Biochemist: The target is a bacterial CarD family transcriptional regulator: MFQIGQMAVYPAHGVGIIESIQEREMGGSPQRFYIMRLLDNDMIIMIPTTNARNIGLRNVIDTTSVPQVYEILSLRPLRLNNQTWNRRYRDYMDKIKTGSPFRVAEVLRDLTLLKTEKELSFGERKMLDTAKNLLVRELSLVNNKKEDEIEAHLQELLGQEEVPRPS

The starting minibinder is: KKLTKEEVEKVKKLAEEKGFNALVDKIKEGGYIIVIFDKDNNPIIQADSSPDGKAILEFNVKDDPEIKALIELLQ

The two are predicted to dock like this:
Amino acid sequence: MFQIGQMAVYPAHGVGIIESIQEREMGGSPQRFYIMRLLDNDMIIMIPTTNARNIGLRNVIDTTSVPQVYEILSLRPLRLNNQTWNRRYRDYMDKIKTGSPFRVAEVLRDLTLLKTEKELSFGERKMLDTAKNLLVRELSLVNNKKEDEIEAHLQELLGQEEVPRPS
Amino acid sequence: KKLTKEEVEKVKKLAEEKGFNALVDKIKEGGYIIVIFDKDNNPIIQADSSPDGKAILEFNVKDDPEIKALIELLQ
Repeated sequence: MFQIGQMAVYPAHGVGIIESIQEREMGGSPQRFYIMRLLDNDMIIMIPTTNARNIGLRNVIDTTSVPQVYEILSLRPLRLNNQTWNRRYRDYMDKIKTGSPFRVAEVLRDLTLLKTEKELSFGERKMLDTAKNLLVRELSLVNNKKEDEIEAHLQELLGQEEVPRPS
Repeated sequence: KKLTKEEVEKVKKLAEEKGFNALVDKIKEGGYIIVIFDKDNNPIIQADSSPDGKAILEFNVKDDPEIKALIELLQ
């Protein structure tokens, strides 16, 4: 159960604050909702309290998980470059929708590496920005550091080796 | 484009007739919010009708003609 004033993470939409818990009638019966304000765009999300865990609402990651995020950004694993664009785009979207910071890190890494090989499409650029903002904001909160500092560190990890086409 | 109270209530009725759940609420900034849920109360889309003309948030939009029709009414 999430508390009023608590930070939480919504899959694909990022970090927000639980501002209140309110009751509304929906489907013929009273339902309780978390009223969450997203830090990214200041928008309100209404989340049924009974479905919050199934939807994937989670606590901000703990500090012990941060090294694994950084390790993923530093890896250059063997990759199959024969996928079609539509299949690759779908795979990235699926990863972001999991809400997992580890999966989001894979997307940020892969799109950053792709950017060194070609100019990204509008959709690819938007997805890169989404993955980056999701990680930067959550890591800024966990590490109690400014977003600019986190972003600089992520860029260092992503450029640590000269980046050829992913293999 | 801003959504009126009448528009969000109309979309709510249409969504419920199609088997979705819907919630309409007024936000502090002087606008309206509508959220469309599937039958298991998983969110599909949310539209904010504040004076600023806030964007639609998509949670699980499929190639469902009924969902696309609701989105068109909310844009």

Structural biologist: All structures and outcomes here are computed, not measured in experiments.

Biochemist: What comes of giving the binder arginine in place of Asn21, tyrosine in place of Leu23, serine in place of Asn42 and methionine in place of Lys54?

Structural biologist: Asn21 touches target Met26, and Leu23 target Arg24, Phe33 and Met46; the others contribute little contact. Predicted affinity falls sharply. No reliable pose emerges, so crowding by the larger side chains is only a guess.

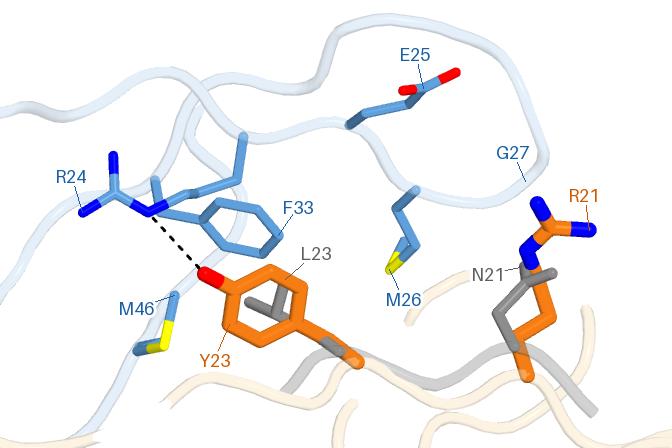
Tyrosine in place of Leu23 and arginine in place of Asn21 near target Met26 and Phe33, with old side chains gray, new ones orange and target residues blue. In every panel, a dashed line is a polar contact in that particular model; the description keeps to bonds found in a majority of the models.

Biochemist: And serine in place of Asp25, tryptophan in place of Asn41, valine in place of Gln46 and methionine in place of Asp48?

Structural biologist: The originals respectively salt-bridge target Arg24, hydrogen-bond to target Asn51 and the target Ile44 backbone, and touch target Met43. Computed binding goes far down, leaving no dependable pose. Losing several polar groups together may be responsible.

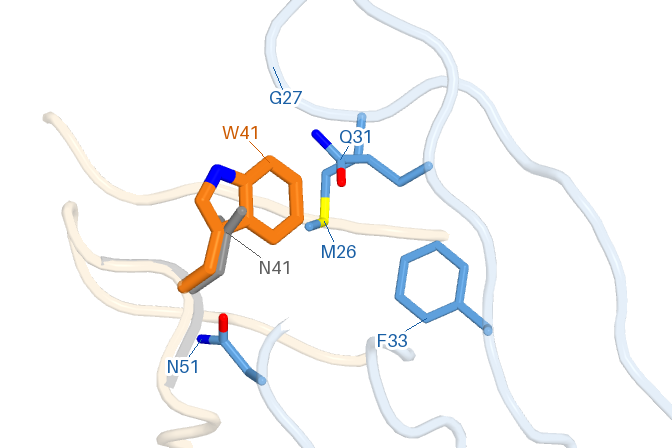
Tryptophan in place of Asn41, overlaid on the parent's pose near target Met26 and Asn51.

Biochemist: How about leucine in place of Val35, aspartate in place of Asn42 and isoleucine in place of Ala55?

Structural biologist: The old residues at most graze the target. The variant is inferior by the score. Leu35 reaches target Met46, Asp42 hydrogen-bonds to target Asn51 and Ile55 meets target Met43, but binder Ile33 loses Met46, perhaps displaced by the leucine.

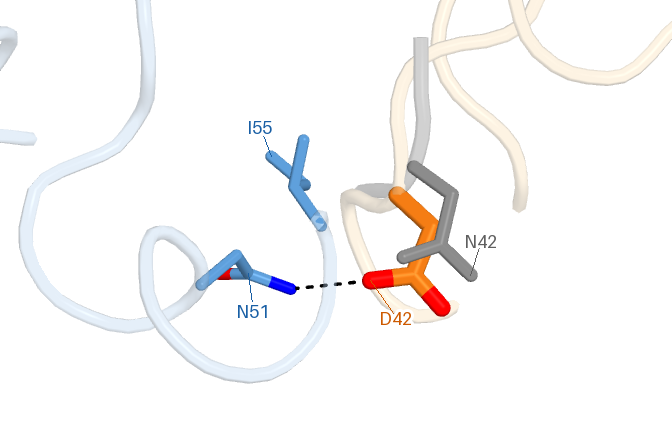
Aspartate in place of Asn42, beside target Asn51 and Ile55.

Biochemist: Suppose leucine in place of Val35 comes with glutamate in place of Asp25 and threonine in place of Ser50?

Structural biologist: Only Asp25 has a steady partner, target Arg24. Predicted affinity is essentially unchanged. Glutamate preserves the salt bridge, while Leu35 again takes over target Met46 from binder Ile33, apparently an even trade.

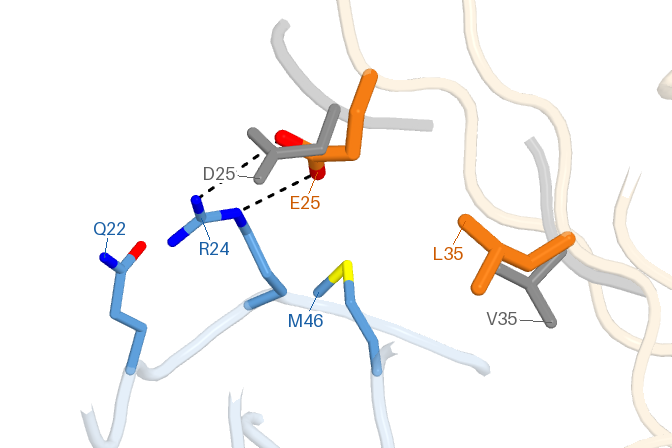
Glutamate in place of Asp25 and leucine in place of Val35, near target Arg24 and Met46.

Biochemist: What about tyrosine in place of Leu23, glycine in place of Ile33 and tyrosine in place of Phe37?

Structural biologist: Together the originals cover target Met26, Phe33, Met46 and Pro48. The predicted loss is large, with no trustworthy pose. Glycine removes a side chain and the tyrosines add hydroxyls, plausibly spoiling hydrophobic packing.

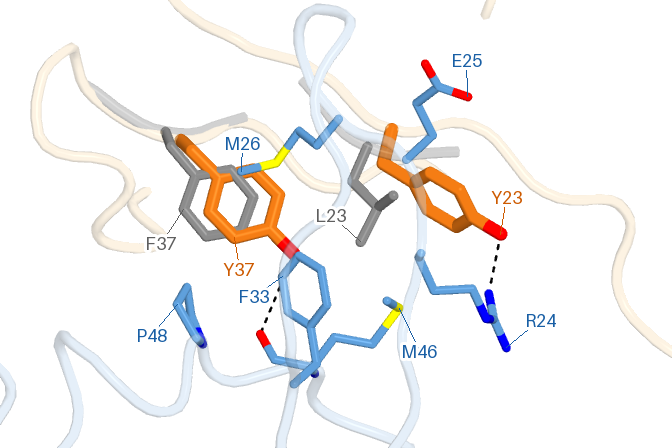
Tyrosine in place of both Leu23 and Phe37, near target Met26, Phe33 and Met46.

Biochemist: And serine in place of Phe37, lysine in place of Pro51, asparagine in place of Phe59 and glutamate in place of Lys62?

Structural biologist: Phe37 lies against target Met26, Phe33 and Pro48, and Phe59 against target Tyr10, His13 and Ile45; the others lack steady partners. Predicted affinity rises, making this the parent. Ser37 keeps Met26, Asn59 loses contact, Lys51 meets target Asp42, and Glu62 salt-bridges target Arg90. Complementary charges may help, though no edit is isolated.

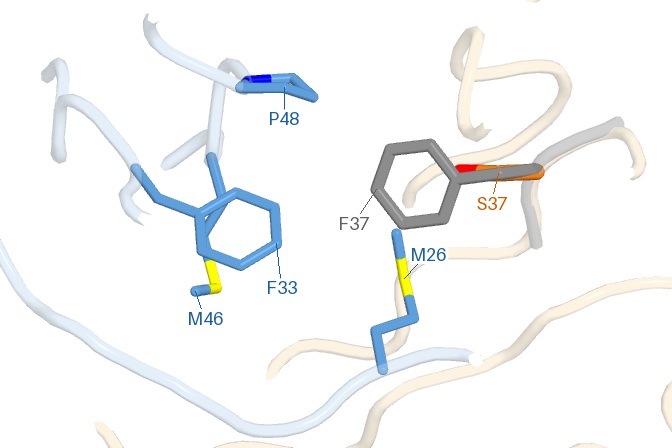
Serine in place of Phe37, near target Met26, Phe33 and Pro48.

Biochemist: On that parent, what of methionine in place of Ile33, proline in place of Ile56 and lysine in place of Glu62?

Structural biologist: Ile33 touches target Ile44, Ile45 and Met46, Ile56 target His13, Met43 and Ile45, and Glu62 target Arg90. The variant is far less likely to bind, by the model. Met33 retains its partners; the others lose theirs. Proline probably distorts its strand, and lysine cannot pair with arginine.

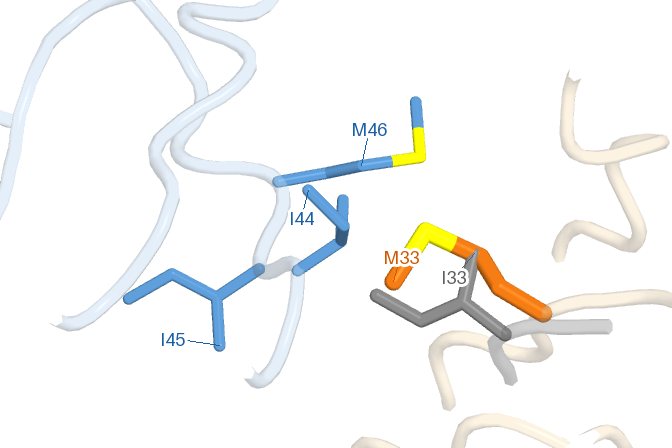
Methionine in place of Ile33, beside target Ile44, Ile45 and Met46.

Biochemist: Consider tyrosine in place of Leu23, valine in place of Ile27 and methionine in place of Ser37.

Structural biologist: Leu23 contacts target Arg24, Met26, Phe33 and Met46, Ile27 target Ile44, and Ser37 target Met26. Computed binding goes down. Tyr23 hydrogen-bonds to Arg24 but loses Phe33, and Val27 loses Ile44. Met37 reaches Phe33 and Pro48, seemingly without compensating.

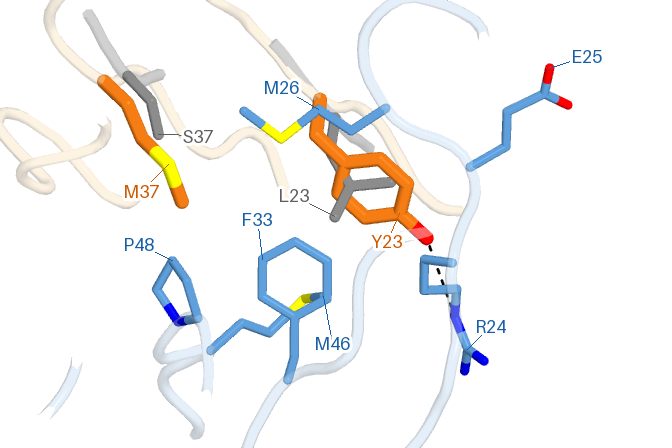
Tyrosine in place of Leu23 and methionine in place of Ser37, near target Arg24 and Phe33.

Biochemist: What follows from asparagine in place of Asp25, aspartate in place of Asn41, methionine in place of Ile56 and alanine in place of Glu58?

Structural biologist: Their main target partners are, in order, Arg24; Met26 and Asn51; His13, Met43 and Ile45; and Tyr10. Predicted affinity drops steeply, and the pose becomes uncertain. Forfeiting the Arg24 salt bridge is one possible cause.

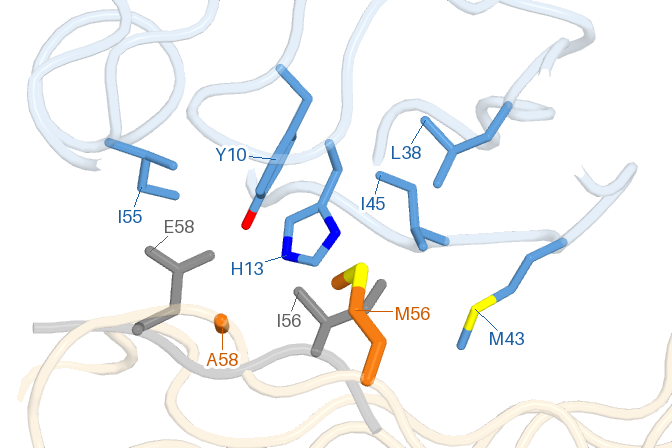
Methionine in place of Ile56 and alanine in place of Glu58, overlaid on the parent's pose near target Tyr10 and His13.

Biochemist: And leucine in place of Val35, alanine in place of Asp48 and isoleucine in place of Leu57?

Structural biologist: Val35 touches target Met46, Asp48 target Met43 and the Ile44 backbone, while Leu57 grazes target His13. This variant is superior by the score and becomes the parent. Leu35 reaches target Met26 and Phe33, Ala48 keeps Met43, and Ile57 covers target Tyr10, His13, Met43 and Ile45. Better hydrophobic fit is the likely reason, though the credit cannot be divided.

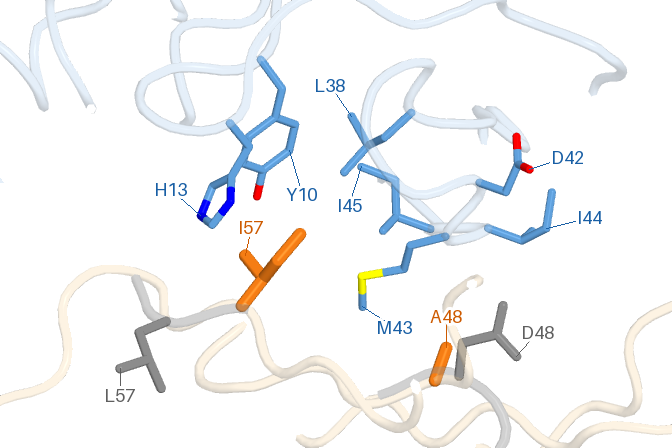
Isoleucine in place of Leu57 and alanine in place of Asp48, near target Tyr10, His13 and Met43.

Biochemist: How about phenylalanine in place of Asn21, isoleucine in place of Ala22, asparagine in place of Asp25 and leucine in place of Ile33?

Structural biologist: Asn21 meets target Met26 and Gly27, Ala22 brushes Met26, Asp25 pairs with target Arg24, and Ile33 touches target Ile45 and Met46. A large predicted loss follows. Packing mostly survives, but Asn25 offers Arg24 only a hydrogen bond, suggesting charge matters.

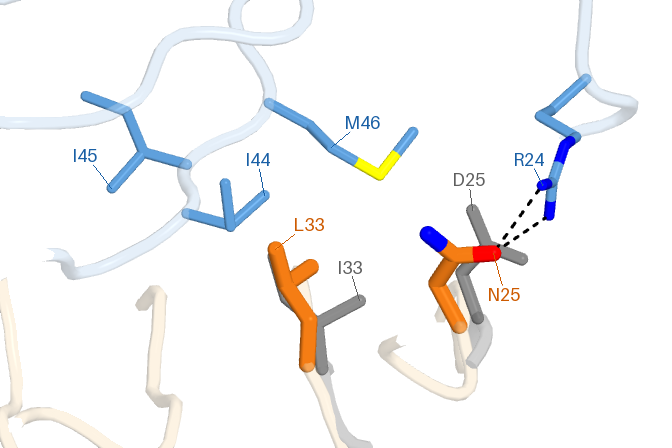
Leucine in place of Ile33 and asparagine in place of Asp25, near target Arg24 and Met46.

Biochemist: What about glutamate in place of Asp25, methionine in place of Ser37 and glycine in place of Ala55?

Structural biologist: Asp25 pairs with target Arg24, Ser37 skims target Met26, and Ala55 touches target Met43. Computed binding holds about level. The salt bridge persists and Gly55 loosens its contact. Met37 engages Met26 while binder Asn21 and Leu35 release it, perhaps cancelling out.

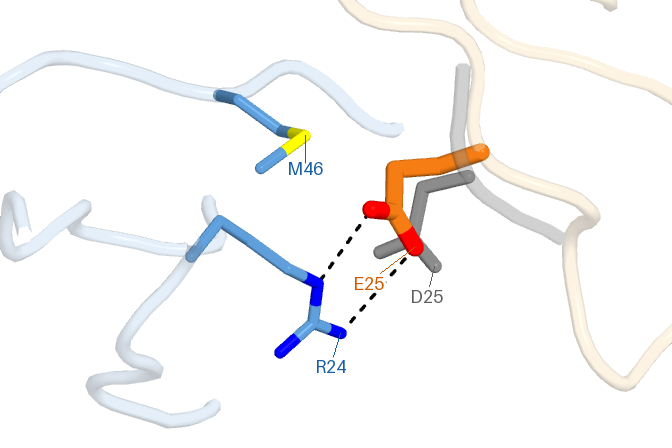
Glutamate in place of Asp25, beside target Arg24 and Met46.

Biochemist: Take alanine in place of Val8, proline in place of Asn42, valine in place of Gln46 and alanine in place of Ile57.

Structural biologist: Val8 has no steady partner. Asn42 hydrogen-bonds to target Asn51, Gln46 to the target Met46 backbone, and Ile57 covers the target's Tyr10 patch. The variant is far inferior by the score. Pro42 merely touches Asn51, while Val46 and Ala57 lose contact, probably being too short.

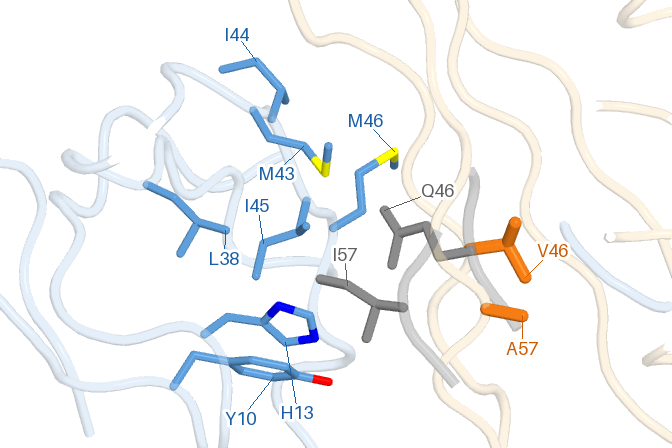
Alanine in place of Ile57 and valine in place of Gln46, near target Tyr10, Ile45 and Met46.

Biochemist: And leucine in place of Ile36, threonine in place of Ala47, arginine in place of Lys51 and valine in place of Ala55?

Structural biologist: Ile36 and Ala47 only graze the target, Lys51 hydrogen-bonds to the backbone of target Asp40 and Asn41, and Ala55 touches target Met43. Computed binding goes down heavily. Arg51 trades those bonds for a salt bridge with target Asp42, and Val55 scarcely reaches Met43. The backbone bonds may matter more.

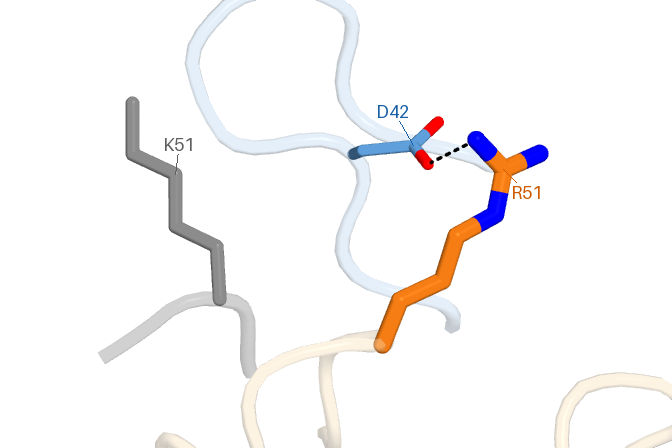
Arginine in place of Lys51 beside target Asp42, with the parent overlaid on the new pose.

Biochemist: What of serine in place of Asn41, lysine in place of Ser49 and isoleucine in place of Ala55?

Structural biologist: Binder Asn41 hydrogen-bonds to the target Met26 backbone and touches target Gln31; Ser49 skims and Ala55 contacts target Met43. Predicted affinity falls a long way. Ser41 loses the bond, possibly for lack of reach, and Lys49 finds no partner. Ile55 adds target Asn41, but binder Lys51 releases target Asp40.

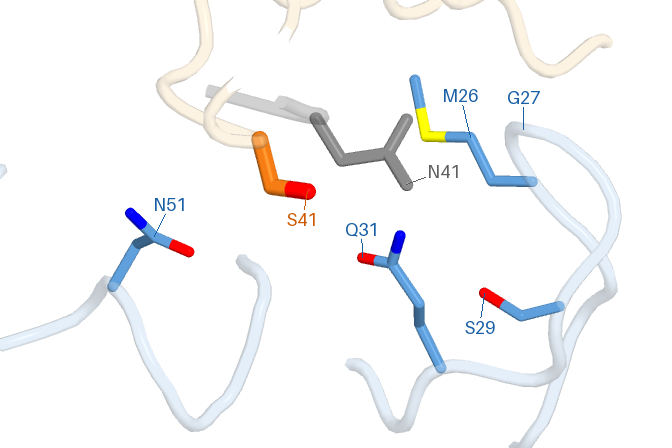
Serine in place of Asn41, near target Met26 and Gln31.

Biochemist: How about methionine in place of Leu35, tyrosine in place of Gln46, histidine in place of Ser50 and tryptophan in place of Ala55?

Structural biologist: Their target partners are, in order, Met26 and Phe33; Ile45 and Met46; Asn41; and Met43. By the model, binding becomes much less likely. The replacements touch more of the target, yet binder Ile27, Asn41 and Ala48 lose contacts, so bulk may disturb the fit.

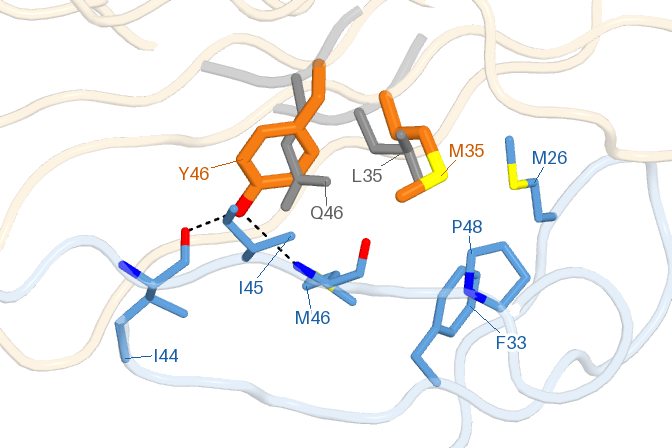
Tyrosine in place of Gln46 and methionine in place of Leu35, near target Phe33, Ile44 and Met46.

Biochemist: And glutamine in place of Leu23, alanine in place of Leu35 and glutamine in place of Ala55?

Structural biologist: Both leucines contact target Met26 and Phe33, and Ala55 target Met43. The predicted loss is large. Gln55 keeps Met43, but neither Gln23 nor Ala35 touches Phe33, probably leaving that ring poorly covered.

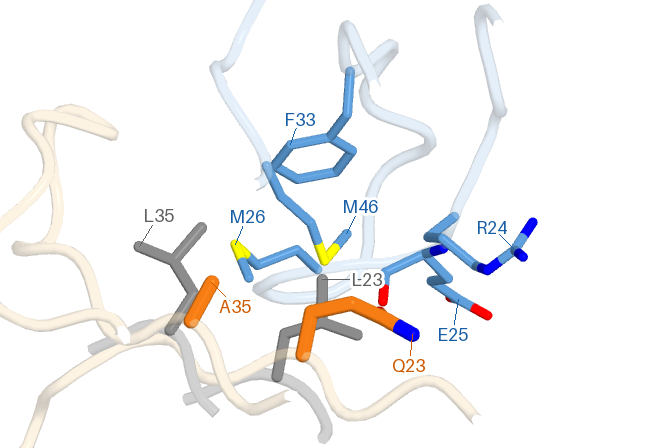
Glutamine in place of Leu23 and alanine in place of Leu35, near target Met26 and Phe33.

Biochemist: What about alanine in place of Asp25, leucine in place of Ser37 and lysine in place of Ala47?

Structural biologist: Asp25 salt-bridges target Arg24; the others brush target Met26 and Met43. Computed binding plunges, with no credible pose. The missing acid may contribute, consistent with every neutral replacement at binder position 25.

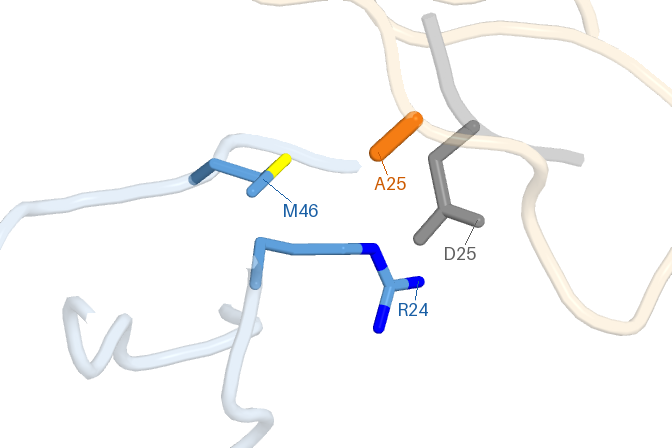
Alanine in place of Asp25, near target Arg24 and Met46.

Biochemist: Which design is best overall?

Structural biologist: The parent carrying Leu35, Ser37, Ala48, Lys51, Ile57, Asn59 and Glu62, far superior to the start by the score, with a confidently predicted interface: KKLTKEEVEKVKKLAEEKGFNALVDKIKEGGYIILISDKDNNPIIQAASSKDGKAIIENNVEDDPEIKALIELLQ

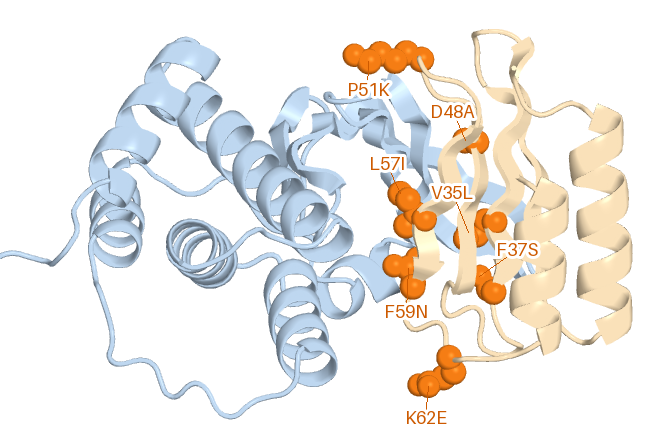
The final complex, target pale blue and binder pale orange, with side chains differing from the start as orange spheres.

Biochemist: What does this target want from a binder?

Structural biologist: The predictions favor aliphatic side chains on the binder's strands: Leu23 and Leu35 over target Met26 and Phe33, Ile27 and Ile33 along target Ile44 to Met46, and Ile57 against target Tyr10, His13, Met43 and Ile45. They also favor an acid at binder position 25 for target Arg24, small residues at 48 and 55 beside target Met43, and hydrogen bonds from binder Asn41, Asn42, Gln46 and Lys51.

Since edits always come in groups, the cautions are inferences: avoid neutralizing position 25, putting polar residues at 23, enlarging 55, trimming 35 or 57 to alanine, or placing proline in a contacting strand.